# A nanobody at the helix and loop surface of a Bacteroides integrase

A surface that mixes hydrocarbon with polar groups poses a double problem: a binder must cover the nonpolar side chains while replacing the hydrogen bonds that their neighbours make with water. The site studied here, on a phage integrase family protein from Bacteroides, set tryptophan, isoleucine and charged helical residues beside asparagine-rich loops.

Target sequence: MVPPCDYPFKEICTKPCKTVKRALDREQMVKLACLSLHSDAELKRSLDLFLFGFYAQGMAFVDIAYLKWKNISGNRIIYRRHKSKQLIQIVITPQIKSIIDEHGNNTNNAEEYVFSVIKNNANEYTQYRTALGRTNRHLKIISAKLKIDPPLTTYTARHTWATLAREYGAPVSAISAGLGHTKEEMTLVYLKELDLAPLHRINKMVNNLLERK

Starting nanobody: QVQLQESGGGTVQPGGSLKLSCSAAPESSGVISAMGWFRQAPGQEREFVAGIRWTPGSTYYADSVKGRFTISRDNAMNAVYLQMNSVKAEDTAVYYCAAQLDYSDVTKEEGYDYWGQGTQVTVSS

Here is the predicted structure of the unmutated complex.
Amino acid sequence: MVPPCDYPFKEICTKPCKTVKRALDREQMVKLACLSLHSDAELKRSLDLFLFGFYAQGMAFVDIAYLKWKNISGNRIIYRRHKSKQLIQIVITPQIKSIIDEHGNNTNNAEEYVFSVIKNNANEYTQYRTALGRTNRHLKIISAKLKIDPPLTTYTARHTWATLAREYGAPVSAISAGLGHTKEEMTLVYLKELDLAPLHRINKMVNNLLERK
Amino acid sequence: QVQLQESGGGTVQPGGSLKLSCSAAPESSGVISAMGWFRQAPGQEREFVAGIRWTPGSTYYADSVKGRFTISRDNAMNAVYLQMNSVKAEDTAVYYCAAQLDYSDVTKEEGYDYWGQGTQVTVSS
């Protein structure tokens, strides 16, 4: 008998099998990071914002969209998550810096948005939602190019960051801090192996997993 | 606390070149967002010359120095350099290095938290 989820036409399933959101493995993330899209600027921008979320400790797309230049201080990004209001600090890695350098709105106004996902102050939430939909559409196209199933969404970057960090030995409390979780119970579910290594060192290690292999 | 040390000032002939340096102590690594050069000639207000951000790495120049001066920095953002080429008599001034901690307008004095003591540049034949 064929396992039900390995074969889409399973005849004995009495209700639809749910699509399980998955983290990508390291090999898949390397393929994404190395994908050449220089002939399609819109696709490349969406991929680069996805990778930014991954490199930036799983930053959610809403927080990427609302990121302002005032949130960048020295070599750090300091912001509050929209969902939890948790204060997050990220030390800027070369991978993070590269994406900001390429896609950042070059301005002297600290109140402007870094990535210009929101371009003006009229209906900011609508602009964010439109950009989210467009980005997910582009990620579906990219998923087809790389034969990734189910298709990527912007949330995949966050889940993949957490999963790879855990697989490469990060303690779950550090992962929870990086993700901005406010409840220690979420942390404890994952944290039997907690080692309190500095969060920057862990993020740098994860970012560097995608370099030259 | 950021302490800035300028060097490289001196006398140069019109059309000549000079390189100014400014360094911050190593413990300032990672707290500086931008560094800039300002200058003040006798009887004049202090004016912006050039600035550079760590992230996104952009450079800024006053119109009076574009094409003649180049600002650069080290990888750790602990030092900034001003290469002054094709200098003119009107470039004579005390040159001040400054450091900005929070992201602000690079061209405005009020955005800078720490200042060097200044180094004299004199353009004369």

Every structure, and every gain, loss or unchanged result, was computed rather than measured. Residues are numbered sequentially along each chain, not by an antibody scheme.

At the start, the nanobody's CDR1 loop met target Gly74 and Asn75, CDR2 lay against the helical residues and adjoining loops, and CDR3 reached target Trp69, Ser73 and the loop around Asn108.

## 1. Gly57→Thr and Ser104→Ala

The binder was altered by Gly57→Thr and Ser104→Ala, and its predicted grip tightened. In CDR2, Gly57 had only grazed target Lys97 and Asp101. Threonine hydrogen-bonded to both, and its backbone also bonded to Asp101, although binder Ser58 lost its bond to target Asn106. Position 104 in CDR3 merely brushed target Asn108 before and after. A hydroxyl beside the charged helical pair was the likelier source of the gain, but neither substitution was isolated. Both were carried forward.

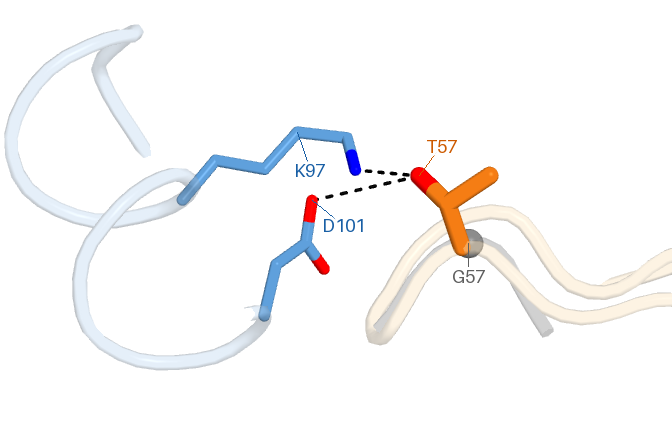
Gly57→Thr beside target Lys97 and Asp101, with the old residue gray, the new one orange and target residues blue. Dashes in these pictures mark polar contacts in a single prediction; a bond that most other predictions lack is treated as absent in the text.

## 2. Pro56→Ala and Asp105→Gly

The variant with Pro56→Ala and Asp105→Gly was predicted to bind far less strongly than the best design so far. Pro56 in CDR2 had rested against target Trp69, Asp101 and Asn106, while Asp105 in CDR3 had packed against and hydrogen-bonded to target Asn108. No reliable binding geometry emerged. Both substitutions removed contacting atoms and could have made their loops more flexible, so either might have been responsible.

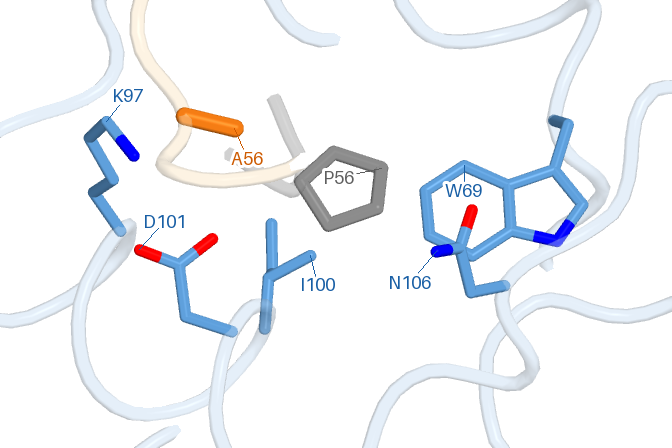
Pro56→Ala laid onto the earlier design's pose, among target Trp69, Lys97, Ile100, Asp101 and Asn106.

## 3. Pro56→Arg and Ala104→Ser

Engineered into the best design so far, Pro56→Arg and Ala104→Ser greatly loosened modelled binding. The nanobody could not be placed with confidence. Serine only restored the starting residue at the fringe of target Asn108, so suspicion fell on the long, charged arginine, which replaced a compact ring beside target Trp69.

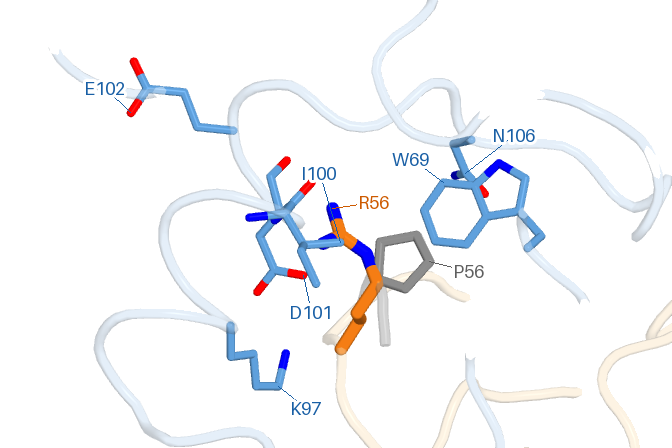
Pro56→Arg superimposed on the earlier pose, with target Trp69, Lys97, Ile100, Asp101, Glu102 and Asn106.

## 4. Thr107→Ser

For Thr107→Ser in the binder's CDR3, binding was expected to hold about level. Threonine had scarcely reached target Asn108, and serine made no lasting contact. The missing methyl group apparently mattered little, and threonine was retained.

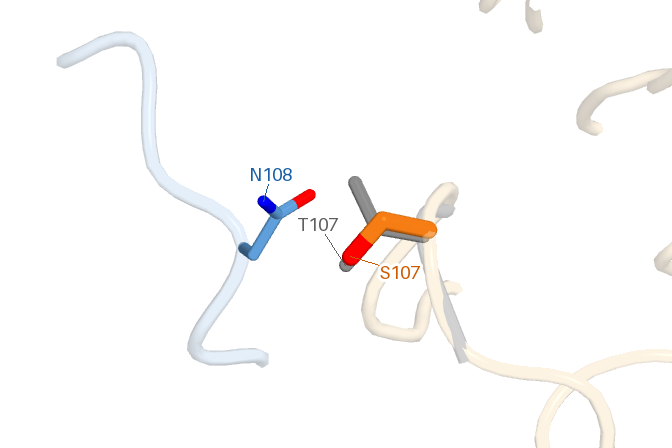
Binder Thr107→Ser near target Asn108.

## 5. Thr57→Gln and Val106→His

With Thr57→Gln and Val106→His, affinity was estimated to be far lower than that of the best design so far. Binder Thr57 had hydrogen-bonded to target Lys97 and Asp101, and the backbone of Val106 in CDR3 to target Asn108. The variant had no dependable pose. Glutamine may have carried its polar group too far out, or histidine may have disturbed CDR3; the effects could not be separated.

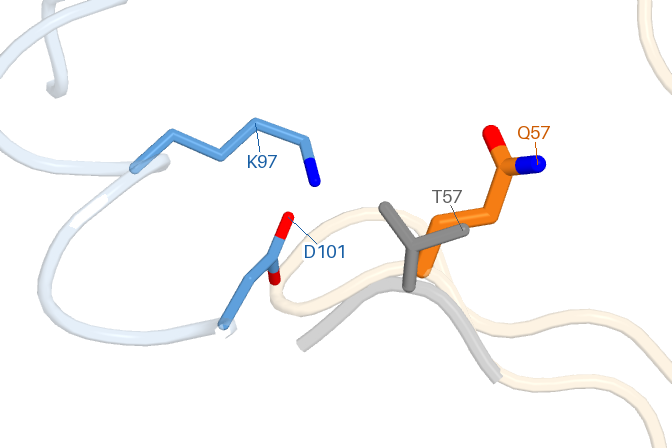
Thr57→Gln laid onto the earlier pose, beside target Lys97 and Asp101.

## 6. Thr55→Ile and Asp102→Asn

Together, Thr55→Ile and Asp102→Asn amounted to a predicted upgrade to binding. Thr55 in CDR2 had leaned on target Ile100, whereas isoleucine reached Ile72, Ile92 and Lys97 as well. In CDR3, the hydrogen bond from Asp102 to target Ser73 faded to a glancing contact with asparagine. Exchanging a hydroxyl for hydrocarbon among the target's isoleucines plausibly explained the gain, though the substitutions were tested only together. Both were kept.

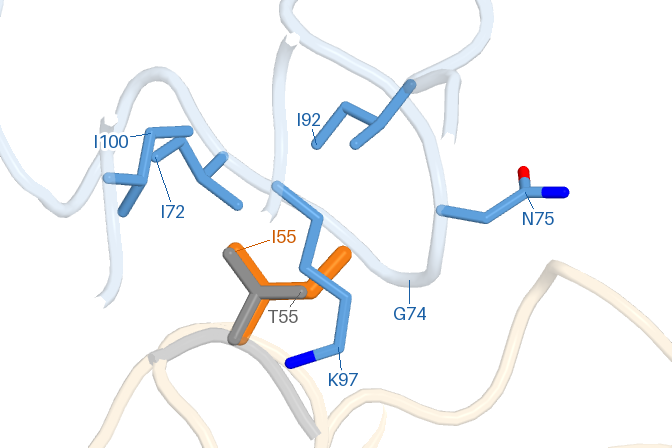
Thr55→Ile among target Ile72, Gly74, Asn75, Ile92, Lys97 and Ile100.

## 7. Val31→Tyr

Altering the binder by Val31→Tyr left its computed grip much as it was. Val31 in CDR1 had skimmed target Gly74, and tyrosine did no more than skim Gly74 and Arg76. The larger ring seemed to find little surface to bury and was not adopted.

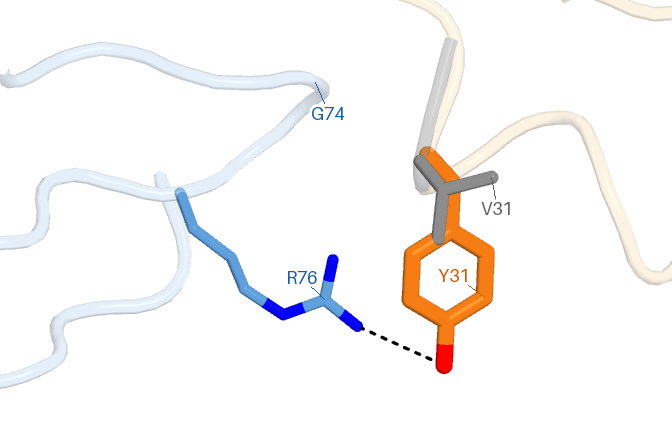
Val31→Tyr near target Gly74 and Arg76.

## 8. Met35→Phe

The Met35→Phe variant was predicted to bind more strongly than the best design so far. Neither residue at this CDR1 position touched the target consistently, but contacts changed in CDR2. Binder Trp54 gained packing against target Asn75 and Ile92, and Thr57 gained further hydrogen bonding to target Asp101, while Ile55 lost its packing against target Ile72. The rigid phenyl ring may have acted indirectly, by adjusting the support beneath CDR2. Phe35 was carried forward.

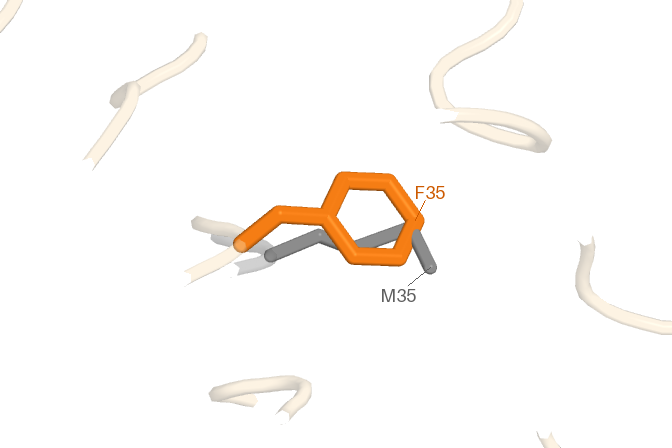
Met35→Phe, with no target residue close enough to be drawn.

## 9. Thr57→Ser and Ala104→Gly

Introduced into the best design so far, Thr57→Ser and Ala104→Gly roughly preserved modelled binding. Serine kept threonine's hydrogen bonds to target Lys97 and Asp101, including the backbone bond, and position 104 still grazed target Asn108. This suggested that a short hydroxyl-bearing side chain sufficed at position 57, with or without a methyl group. Neither substitution was kept.

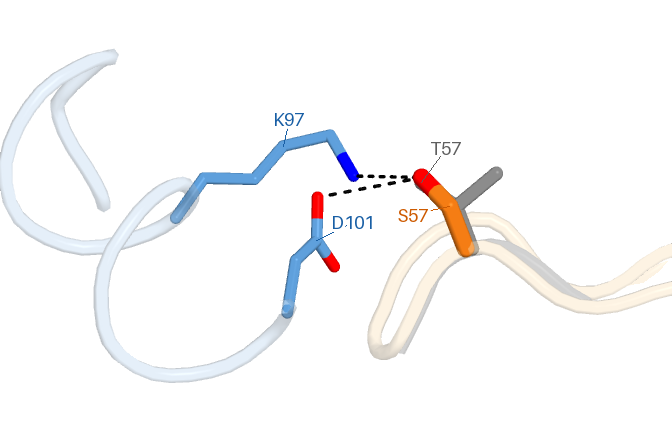
Thr57→Ser beside target Lys97 and Asp101.

## 10. Trp54→Tyr and Tyr103→Ile

For Trp54→Tyr with Tyr103→Ile, binding was expected to fall. In CDR2, tyrosine retained tryptophan's contacts with target Gly74, Asn75 and Lys97 but missed Ile92. In CDR3, isoleucine still met target Trp69 but lost the packing against Ala110 and the hydrogen bond to the backbone of target Thr107. Bonds from binder Leu101 to target Gly74 and binder Asp105 to target Asn108 also disappeared, although binder Arg53 gained one to target Asn106. Both replacements were smaller, and the shorter reach of either could have contributed.

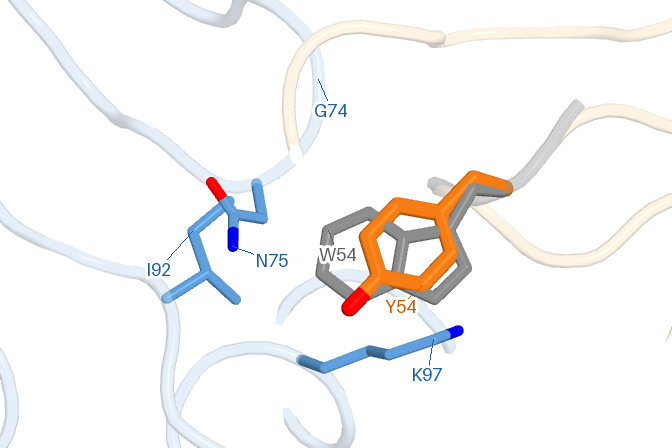
Trp54→Tyr among target Gly74, Asn75, Ile92 and Lys97.

## 11. Pro56→Leu and Tyr103→Gly

The estimated affinity with Pro56→Leu and Tyr103→Gly lay far below that of the best design so far. Both original residues had packed against target Trp69, with Pro56 also meeting target Asn106, and Tyr103 target Thr107 and Ala110. No trustworthy complex was obtained. Removing both rings may have dismantled the cover over Trp69 and relaxed both binder loops.

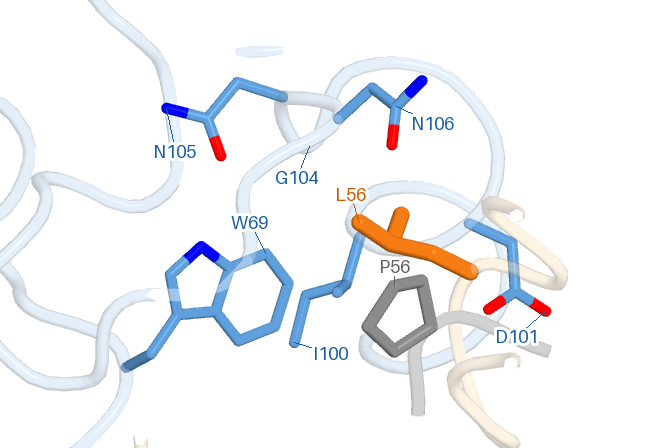
Pro56→Leu with target Trp69, Ile100, Asp101, Gly104, Asn105 and Asn106.

## 12. Ser33→Asn and Tyr60→Ala

Ser33→Asn with Tyr60→Ala was a computed downgrade to binding. Ser33 in CDR1 had hydrogen-bonded to the backbone of target Gly74, and Tyr60 in CDR2 to target Asn106. Neither replacement held a stable contact, and binder Asp105 lost its hydrogen bonds to target Asn108. These combined losses presumably outweighed any relief from binder Arg73 no longer lying near the like charge of target Lys97.

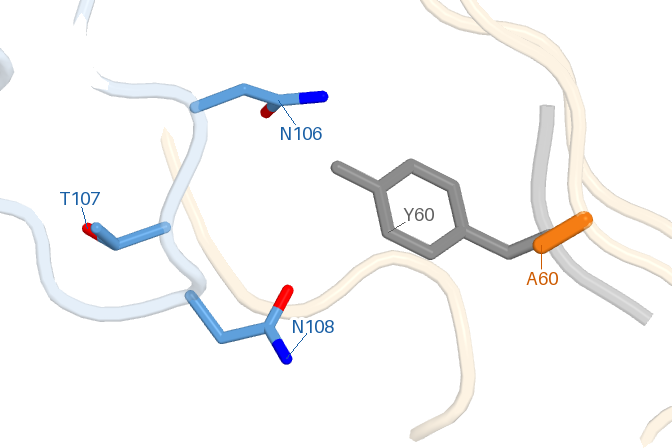
Tyr60→Ala near target Asn106, Thr107 and Asn108.

## 13. Ala104→Gly

The binder was altered by Ala104→Gly alone, and its predicted grip stayed about the same. Glycine, like alanine, made only faint contact with target Asn108, implying that this methyl group contributed little to recognition. Alanine remained.

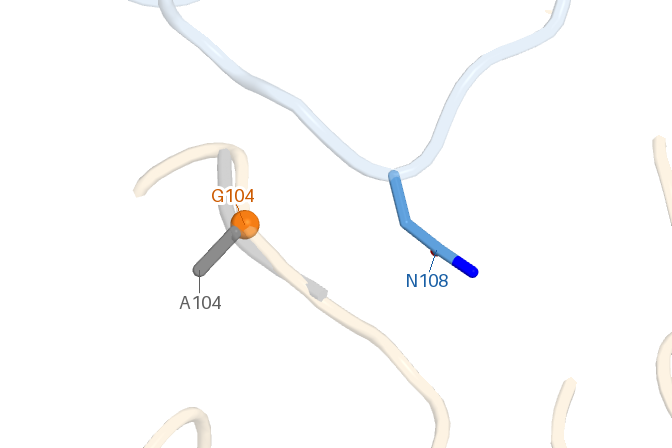
Ala104→Gly near target Asn108.

## 14. Pro56→Tyr

The Pro56→Tyr variant was modelled as binding far less strongly than the best design so far. Tyrosine kept proline's packing against target Trp69 and Asn106, added contacts with Asp101, and hydrogen-bonded to the backbone of target Gly104, Asn105 and Asn106. Binder Tyr103 also gained contacts with target Ile72. However, binder Trp54 lost its backbone bond to target Lys97, and Ile55 lost its packing against target Ile92 and Lys97.

The contacts alone did not account for so large a decline. Proline's small, backbone-constraining ring may have held its neighbours in place, an inference consistent with the alanine, arginine and leucine variants.

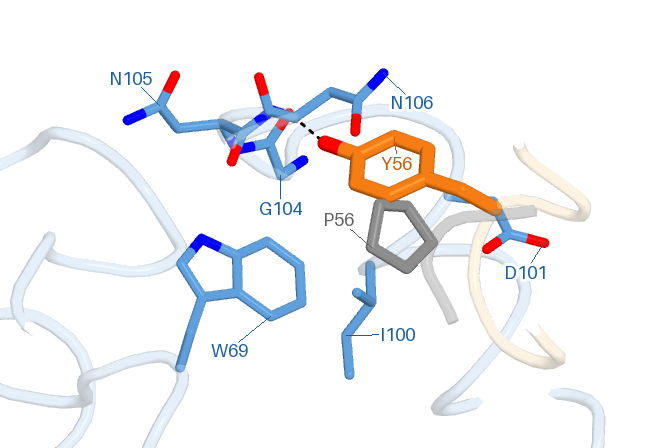
Pro56→Tyr among target Trp69, Ile100, Asp101, Gly104, Asn105 and Asn106.

## 15. Gly30→Met

Built into the best design so far, Gly30→Met left predicted binding essentially intact. The backbone hydrogen bond between this CDR1 glycine and target Asn75 vanished, and methionine found no steady partner. Binder Val31 now packed against Asn75, binder Ser58 and Tyr103 bonded to target Asn106, and binder Arg73 no longer lay close to target Lys97. These shifts may have compensated, but the substitution was not kept.

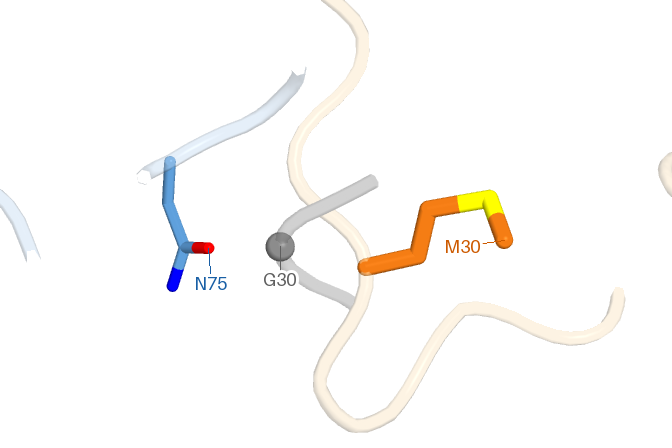
Gly30→Met near target Asn75.

## 16. Tyr60→Arg

For Tyr60→Arg, binding was expected to remain about the same. Arginine gave up tyrosine's hydrogen bond to target Asn106 and only brushed Asn108, which lost bonds to the binder's Asp105 side chain and Val106 backbone. Those bonds thus appeared dispensable here, hinting that the decline in variant 12 involved Ser33→Asn or alanine's small size. Tyrosine was retained.

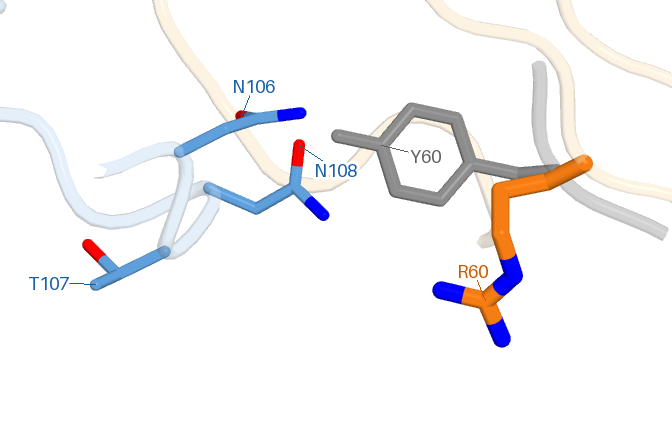
Tyr60→Arg near target Asn106, Thr107 and Asn108.

## What the target asked of a binder

The best design overall was variant 8, which carried Met35→Phe, Thr55→Ile, Gly57→Thr, Asp102→Asn and Ser104→Ala. It was predicted to bind far better than the starting nanobody, through a confidently modelled interface in which binder Asn102 did hydrogen-bond to target Ser73.

Final sequence: QVQLQESGGGTVQPGGSLKLSCSAAPESSGVISAFGWFRQAPGQEREFVAGIRWIPTSTYYADSVKGRFTISRDNAMNAVYLQMNSVKAEDTAVYYCAAQLNYADVTKEEGYDYWGQGTQVTVSS

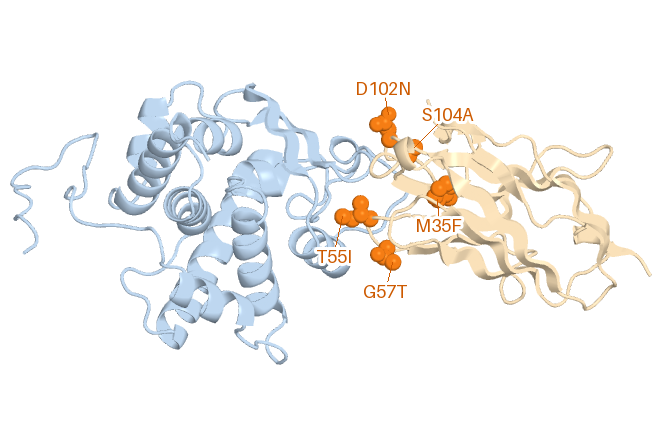
The final complex, with the target pale blue, the binder pale orange and side chains that differ from the start as orange spheres.

The predictions favored an interface centred on binder positions 54 to 57: a large aromatic at 54 reaching target Ile92, a branched hydrocarbon at 55 against target Ile92 and Ile100, proline at 56 against target Trp69, and threonine or serine at 57 for target Lys97 and Asp101. Phenylalanine at binder position 35 helped without steady contact of its own. Paired substitutions gave less certain support for keeping binder Tyr103 against target Trp69 and Ala110, binder Ser33 at target Gly74, and binder Asp105 and Val106 along target Asn108.

Binder positions 30, 31, 104 and 107 tolerated the changes tried, and position 60 accepted arginine. The predictions disfavored every variant that replaced Pro56, even when new hydrogen bonds resulted, and more tentatively a longer side chain at 57 or smaller ones at 54 and 103.